# A nanobody against an HU family DNA-binding protein

The target is an HU family DNA-binding protein from Ferrimonas: MNRTQLIKRMAQLSDLPQTTCKATLTQLEAVICKALHEGETVYLPKLGVFEIRHHLPRSGRNPQTGAEIQIPLRTVAAFKPASQLKQAVSG

The starting binder is a nanobody: QVQLQESGGGLVQAGGSLRLSCAASGRTDIILLMGWFRQAPGKEREFVAAVQWRTGTTYNADSVKGRFTISRDNAKNTVSLQMNSLKPEDTAVYYCAAIDRNKLPYGGVHYWGQGTQVTVSS

Predicted complex (target, then binder):
Amino acid sequence: MNRTQLIKRMAQLSDLPQTTCKATLTQLEAVICKALHEGETVYLPKLGVFEIRHHLPRSGRNPQTGAEIQIPLRTVAAFKPASQLKQAVSG
Amino acid sequence: QVQLQESGGGLVQAGGSLRLSCAASGRTDIILLMGWFRQAPGKEREFVAAVQWRTGTTYNADSVKGRFTISRDNAKNTVSLQMNSLKPEDTAVYYCAAIDRNKLPYGGVHYWGQGTQVTVSS
């Protein structure tokens, strides 16, 4: 299911125009992206949590030379599924 | 664009406590993550603790879990590191560090303080 098909199903289930569903979905996407950029967390209780994760720095080894290398702190976007969403696929 | 000022370093007896503070100034609205690294003589700079500015989520290195507590004051743009049950191996220069949300994905720390010495005597 692509984005266009998703919008169509939202419109069918809500009895709203597809243009309204498209605009609402577009703003949802923008709100989540901006929130994560600002370091906030977005909770969708039935789906899960959009959040930022920080991968802590650590030492490693270059496998070719054996020399110690530093793996820097990295910040990534992440999604943590809610238990309700996990149950949808595992029963 | 962000300046970091550490305070609170010093000499302390093993088993004692010390509180470090770091104040951020300048364009503090861009701070995503703020915290502490340390560097002992002859060793590489290592992560100690950090707090995510908007959520208050904290991160601690395993070597300091249960002994060190990071806290933030968003109104004053400061972080503090409460260091309890100090050991001689905690002896290091402690550096305040900050991540700029606008410089991702450029890895690592974007702003450093000058460092403050912590010495734990036996």

Numbering runs sequentially along each chain, not by an antibody scheme. The target's site spans a helix end and loop (His37 to Thr41), a stretch from Ile52 to Pro57, and another around Leu73 and Thr75. All structures and outcomes here are computed by prediction rather than measured. Each trial mutates the working design, the best binder so far.

## The His54 strand and the acidic helix end

The first trial combines Leu32Phe, Leu33Phe and Tyr59Ser. All three original residues touch the target's His54, and they reach its Ile52, Leu73 and Leu56 respectively. Would you expect a stronger or weaker binder? Much weaker, by prediction, with no reliable pose. Two new rings may crowd the strand while serine leaves a gap, but the effects cannot be separated.

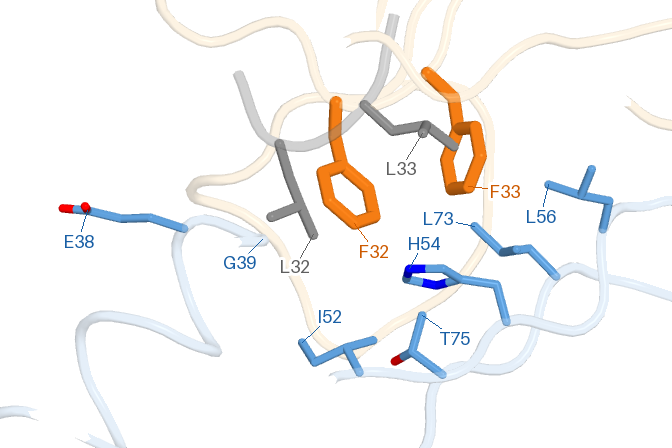
Leu32Phe and Leu33Phe near target Ile52, His54 and Leu73, with old side chains gray, new ones orange and target residues blue. The close-ups each come from a single predicted structure, whose polar contacts are dashed; a bond that most other predictions lack is treated as absent in the text.

Next is Arg101Lys in CDR3, where arginine rests on the target's His37 and Glu38 and hydrogen-bonds to their backbone. Is this an upgrade or a downgrade? A predicted upgrade, and it enters the working design. Lysine forms a salt bridge with Glu38, so its compact charged tip probably meets the acid better than arginine's broad one.

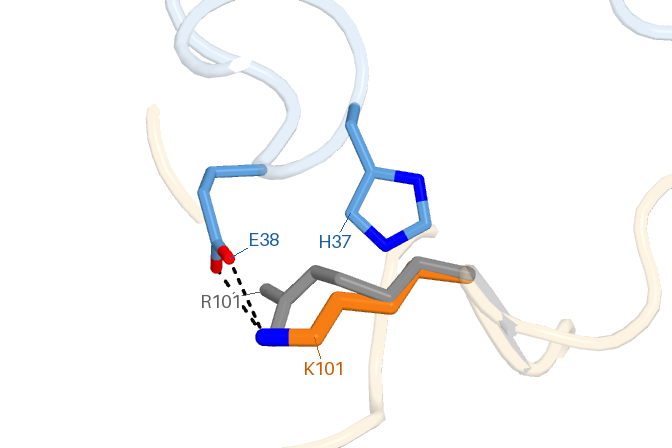
Arg101Lys beside target His37 and Glu38.

Now take Arg54Leu, Asn102Asp and Tyr106Glu. The binder's Arg54 pairs with target Glu38 and Glu40, Asn102 hydrogen-bonds to target His37, and Tyr106 has no steady partner. Does this variant bind less well? No, about as well in the model, and the working design stays. Asp102 keeps the hydrogen bond, Glu106 stays free, and Leu54 lies against Glu38 and Gly39. The salt bridges seem dispensable, unless the other mutations compensate.

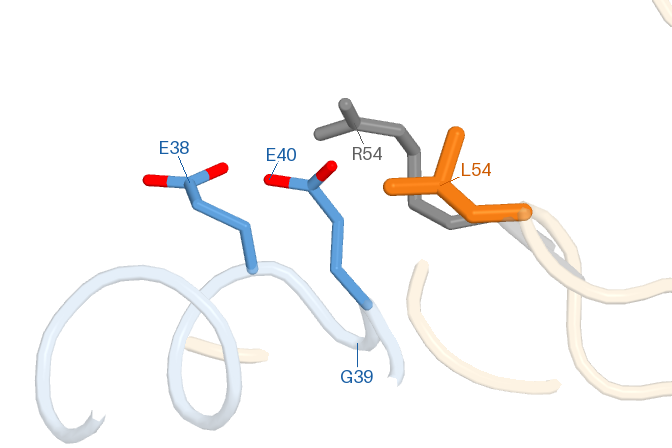
Arg54Leu with target Glu38, Gly39 and Glu40.

Leu32Gly, Leu33Gln and Tyr59Phe alter the three residues around the target's His54. Does the nanobody still hold on as well? No, predicted binding falls sharply and no dependable pose emerges. Losing both leucines plausibly matters more than losing a hydroxyl, though this trial cannot show it.

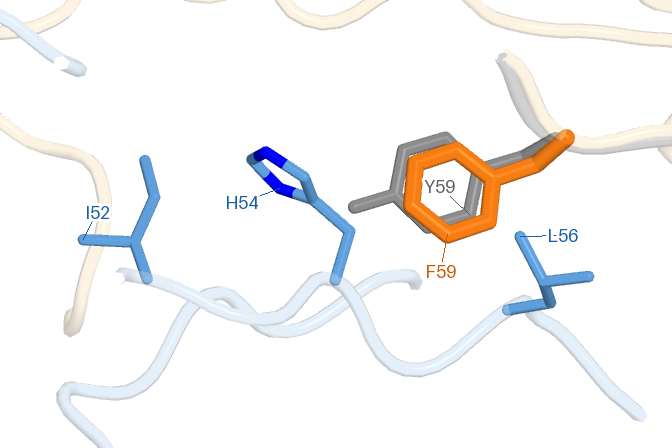
Tyr59Phe laid onto the earlier pose, with target Ile52, His54 and Leu56.

## CDR2 and its neighbors

Consider Trp53Arg, Thr55Ala, Asn102Asp and Tyr106Glu. Trp53 and Tyr106 lack steady contacts, Thr55 grazes the target's Gly39 to Thr41, and Asn102 bonds to its His37. Would skipping this variant mean missing a better binder? Yes, it is predicted to bind better, and all four mutations carry forward.

Their own contacts hardly change. However, the binder's Gln52 trades a hydrogen bond to the target's Gly39 backbone for one to its Ile52 backbone, and Tyr59 gains one to its His54 backbone. CDR2 may sit better along the strand, though no single mutation can take the credit.

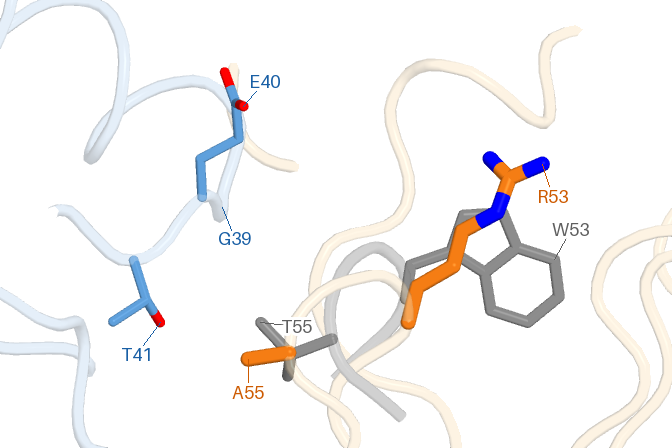
Thr55Ala and Trp53Arg with target Gly39, Glu40 and Thr41.

Arg54Tyr replaces a side chain that now lies on the target's Gly39 and forms a salt bridge with its Glu40. Is it fair to say this outperforms the working design? No, it is predicted to underperform. Tyrosine keeps only the Gly39 contact. Since leucine was tolerated earlier, the stiff ring may matter as well as the lost charge.

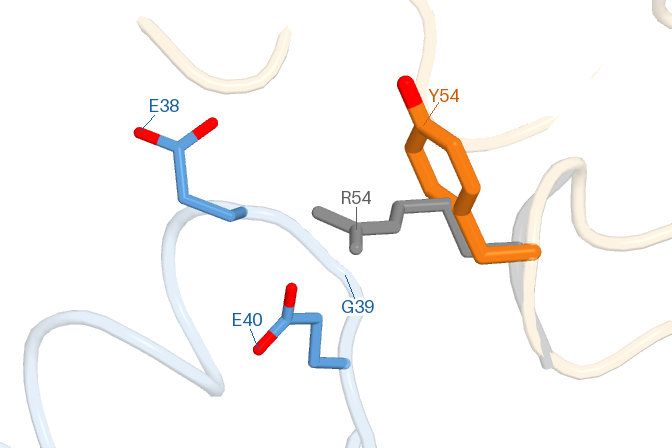
Arg54Tyr with target Glu38, Gly39 and Glu40.

Tyr59Arg removes a ring that covers the target's His54 and Leu56 and hydrogen-bonds to the His54 backbone. Stronger or weaker? Weaker, the model says. Arginine touches only Leu56, and the binder's Phe47 loses contact with target Pro57. A flexible, charged chain probably cannot replace tyrosine's flat face and well-placed hydroxyl.

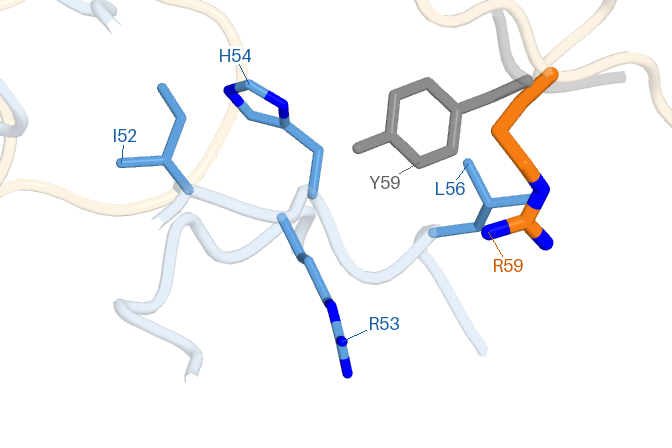
Tyr59Arg with target His54 and Leu56.

Leu32Phe, Arg54Lys and Tyr59Glu change the binder's contacts with Ile52, with Gly39 and Glu40, and with His54 and Leu56, respectively. Upgrade or downgrade? A steep predicted downgrade, without a trustworthy pose. Lysine preserves the charge at 54, so suspicion falls more on the bulk at 32 and on an acid facing the target's greasy Leu56.

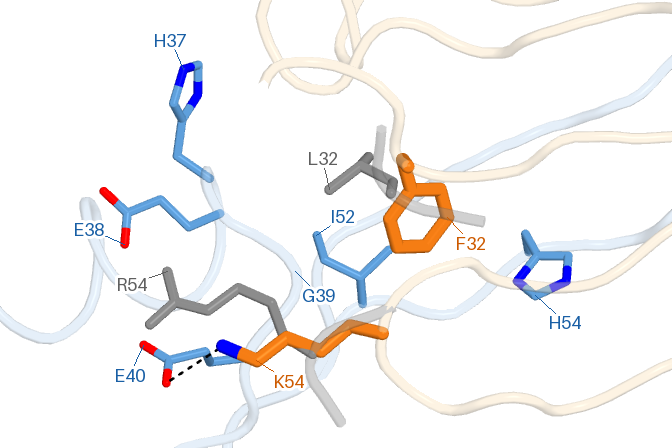
Arg54Lys and Leu32Phe with target Glu40, Ile52 and His54.

Leu33Gln comes alone, at a CDR1 position that presses against the target's His54. Does it bind less well? Yes, far less well by prediction, and the model cannot place it confidently. Glutamine's longer, flexible side chain may push an amide into a snug spot without suitable partners. This mutation could also account for the earlier loss that included it.

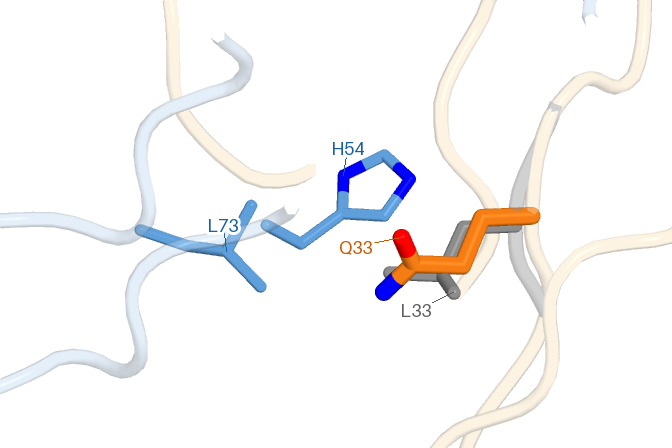
Leu33Gln laid onto the earlier pose, with target His54 and Leu73.

## CDR3 and the rest of the binding face

Arg54His, Ala55Ser, Tyr59Asn and Leu104Ser come together. The old residues meet the target's Gly39 and Glu40, Thr41 (lightly), His54 and Leu56, and Thr75, in that order. Does the grip hold? No, it weakens greatly in the model.

The new histidine bonds to the target's Glu38 backbone but makes no salt bridge, Asn59 keeps only Leu56, and Ser104 loses Thr75. The binder's Pro105 picks up Thr75, which apparently cannot offset the losses around CDR2.

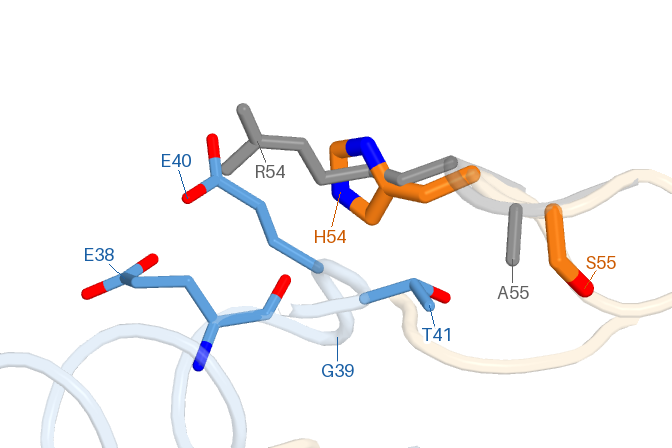
Arg54His and Ala55Ser with target Glu38 to Thr41.

Next come Leu33Ile, Arg54Gly, Leu104Ile and Gly107Ile. The first three positions touch target His54, Gly39 and Glu40, and Thr75, while Gly107 brushes its Pro72 and Leu73. Would passing over this set cost us a better binder? No, predicted binding drops steeply, leaving no credible pose. Glycine removes all side-chain contact at 54, and isoleucine may crowd 107, but neither is tested alone.

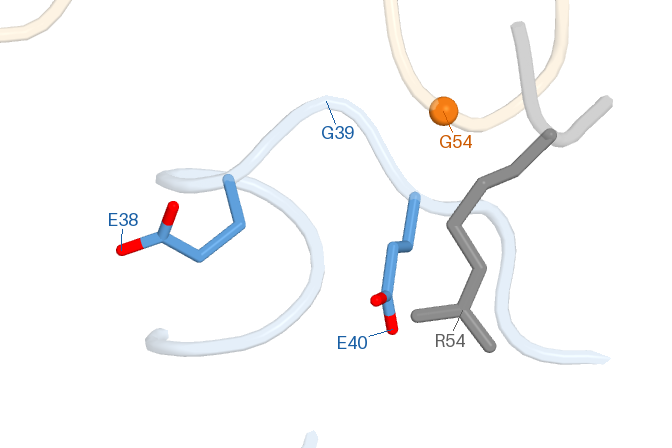
Arg54Gly with target Glu38, Gly39 and Glu40.

Try Tyr59Gly, Asp102Met, Leu104Phe and Gly107Arg, at positions facing the target's His54 and Leu56, His37, Thr75, and Pro72 and Leu73. Can we say this beats the working design? No, it is predicted to fall far short, and its placement is uncertain. Removing the tyrosine ring while adding bulk to CDR3 may disturb both sides of the interface.

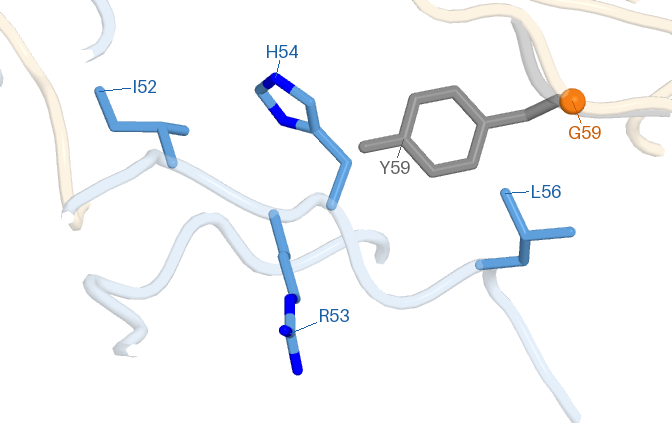
Tyr59Gly laid onto the earlier pose, with target His54 and Leu56.

Asp29Glu, Ala55Ser, Lys101Arg and Glu106Tyr follow. Asp29 and Glu106 have no steady partners, Ala55 skims target Gly39 and Thr41, and Lys101 pairs with target Glu38. Would you call the result stronger or weaker? Weaker, by prediction. Arginine still touches His37 and Glu38 but lacks the salt bridge, while the other contacts stay much the same. That fits the earlier preference for lysine.

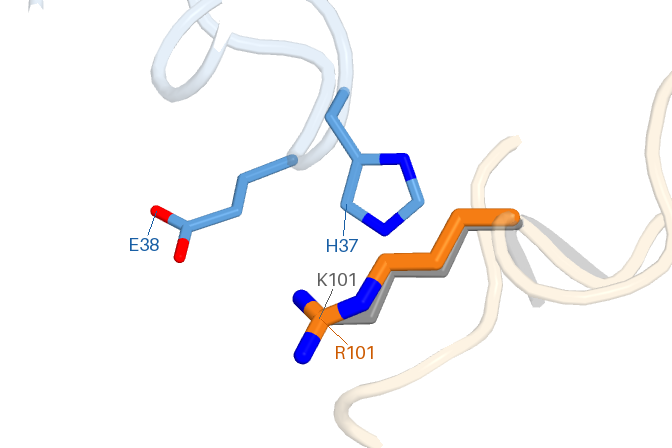
Lys101Arg beside target His37 and Glu38.

In Leu33Phe, Lys101Arg, Asp102Leu and Gly108Arg, the outgoing residues supply packing on target His54, the salt bridge to Glu38, a hydrogen bond to His37 and a backbone bond to Leu73. Is this a step up or down? A long step down in the model, with no settled pose. Leucine cannot make aspartate's side-chain hydrogen bond, and the larger residues at 33 and 108 may not fit.

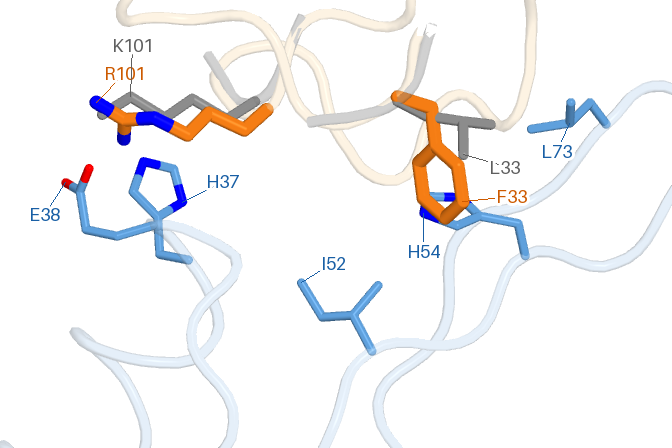
Leu33Phe and Lys101Arg laid onto the earlier pose, with target His37, Glu38 and His54.

## Around His54, Leu73 and Thr75

Leu33Tyr, Ala55Thr, Leu104Asn and Gly108Ile change residues that meet the target's His54, Gly39 and Thr41, Thr75, and Leu73 backbone. Is binding poorer? Yes, predicted binding is far poorer, with no convincing pose. A ring at 33 may again be too large, and branched isoleucine could hinder the close backbone approach that glycine allows at 108.

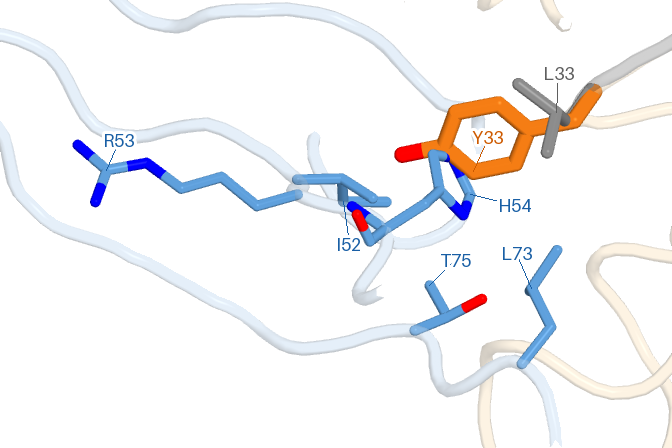
Leu33Tyr laid onto the earlier pose, with target His54 and Leu73.

Leu33Thr, Ile99Leu and Leu104Asn replace side chains resting on the target's His54, Leu73 and Thr75, respectively. Does the variant hold on as well as before? Yes, and better still by prediction, so it becomes the working design.

Thr33 both touches and hydrogen-bonds to His54, and Leu99 spans His54 and Leu73. Asn104 lets go of Thr75, but the binder's Pro105 gains a backbone bond there, and Lys101 gains one to target His37. CDR3 seems to settle more closely against the site.

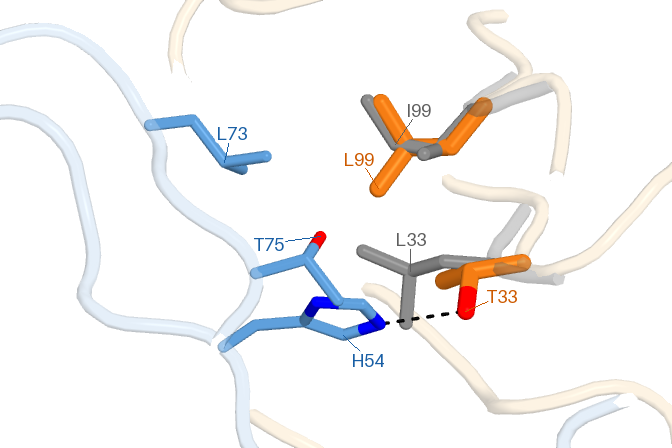
Ile99Leu and Leu33Thr with target His54, Leu73 and Thr75.

Thr33Leu alone restores leucine, giving up threonine's hydrogen bond to the target's His54. Would leaving it out mean missing a better binder? No, predicted binding is about the same, and threonine stays. Leucine still touches His54, and the binder's Gln52 takes up a hydrogen bond to it. The previous gain therefore probably comes from Ile99Leu, Leu104Asn or both.

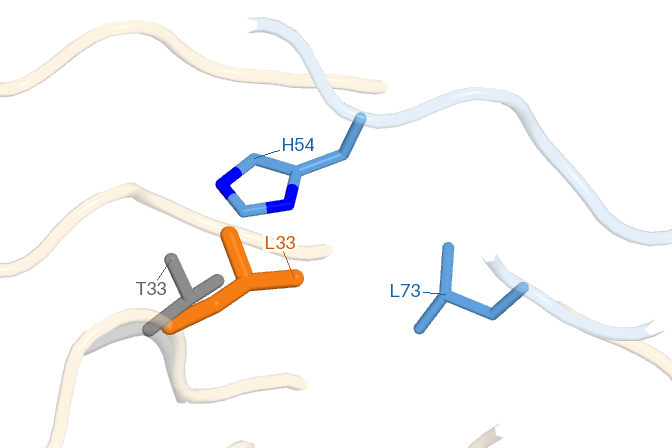
Thr33Leu with target His54 and Leu73.

Ile30Ser, Thr33Leu and Arg54Leu alter a residue with no steady contact, a partner of target His54, and the salt bridge to target Glu40. Does this outperform the working design? No, the prediction puts them on par, so nothing is adopted. Ser30 stays free, the binder's Gln52 again bonds to His54, and Leu54 rests on target Gly39. Once more, the charge at 54 looks optional.

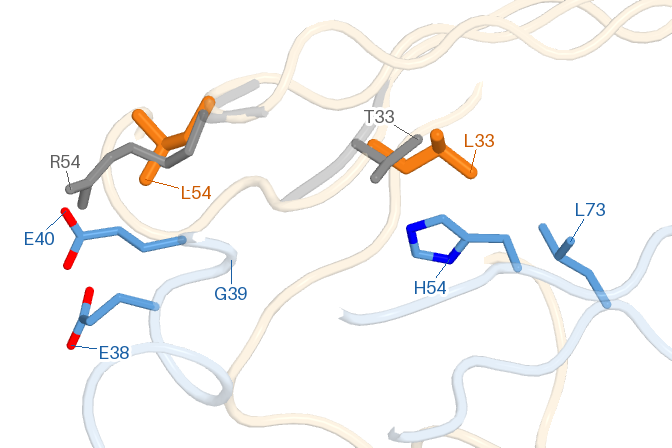
Arg54Leu and Thr33Leu with target Gly39, Glu40 and His54.

Leu32Phe, Thr33Val and Leu99Phe change the cluster covering the target's Ile52, His54 and Leu73. Stronger or weaker? Far weaker in the model, which finds no reliable pose. Valine is about threonine's size, and leucine shows that the hydroxyl is expendable, so crowding by the two rings is the likelier cause.

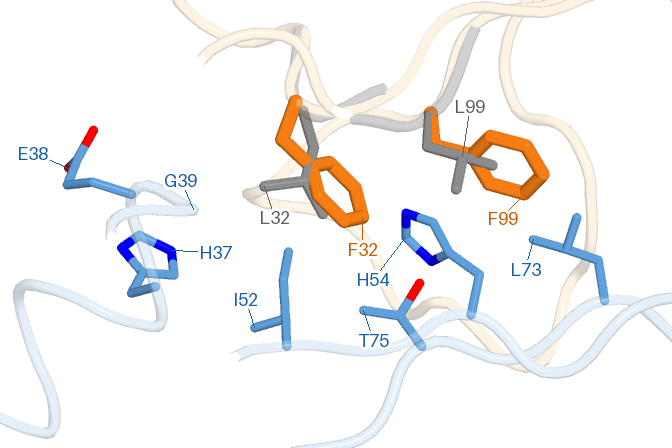
Leu32Phe and Leu99Phe laid onto the earlier pose, with target Ile52, His54 and Leu73.

## What this target wants

The best design overall is: QVQLQESGGGLVQAGGSLRLSCAASGRTDIILTMGWFRQAPGKEREFVAAVQRRAGTTYNADSVKGRFTISRDNAKNTVSLQMNSLKPEDTAVYYCAALDKDKNPEGGVHYWGQGTQVTVSS

It carries Leu33Thr, Trp53Arg, Thr55Ala, Ile99Leu, Arg101Lys, Asn102Asp, Leu104Asn and Tyr106Glu. It is predicted to bind far better than the start, with moderate confidence in the modelled interface.

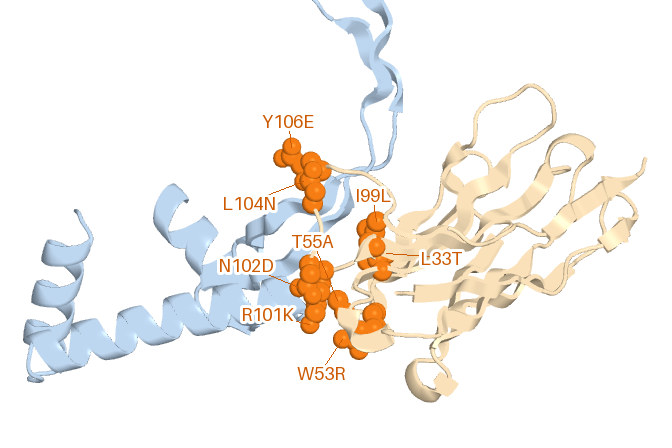
The final complex, with the target pale blue, the binder pale orange and side chains that differ from the start as orange spheres.

The predictions favor a close fit around the target's Ile52, His54 and Leu73: leucine at binder positions 32 and 99, and threonine or leucine at 33. They favor Tyr59 over the target's His54 and Leu56, with Gln52 bonding to the same strand and the framework's Phe37 and Phe47 covering target Pro57.

At the helix end, they favor Lys101 paired with target Glu38, and a hydrogen-bonding Asp102 beside target His37. Binder position 54 accepts arginine or leucine. The binder's Pro105 and Gly108 make backbone bonds to target Thr75 and Leu73, and position 104 need not be hydrophobic.

The predictions argue against glutamine at 33, tyrosine at 54, arginine at 101 and replacing Tyr59. Aromatic rings at 32, 33 or 99, and bulky replacements for Gly107 or Gly108, also look best avoided, although these appear only alongside other mutations.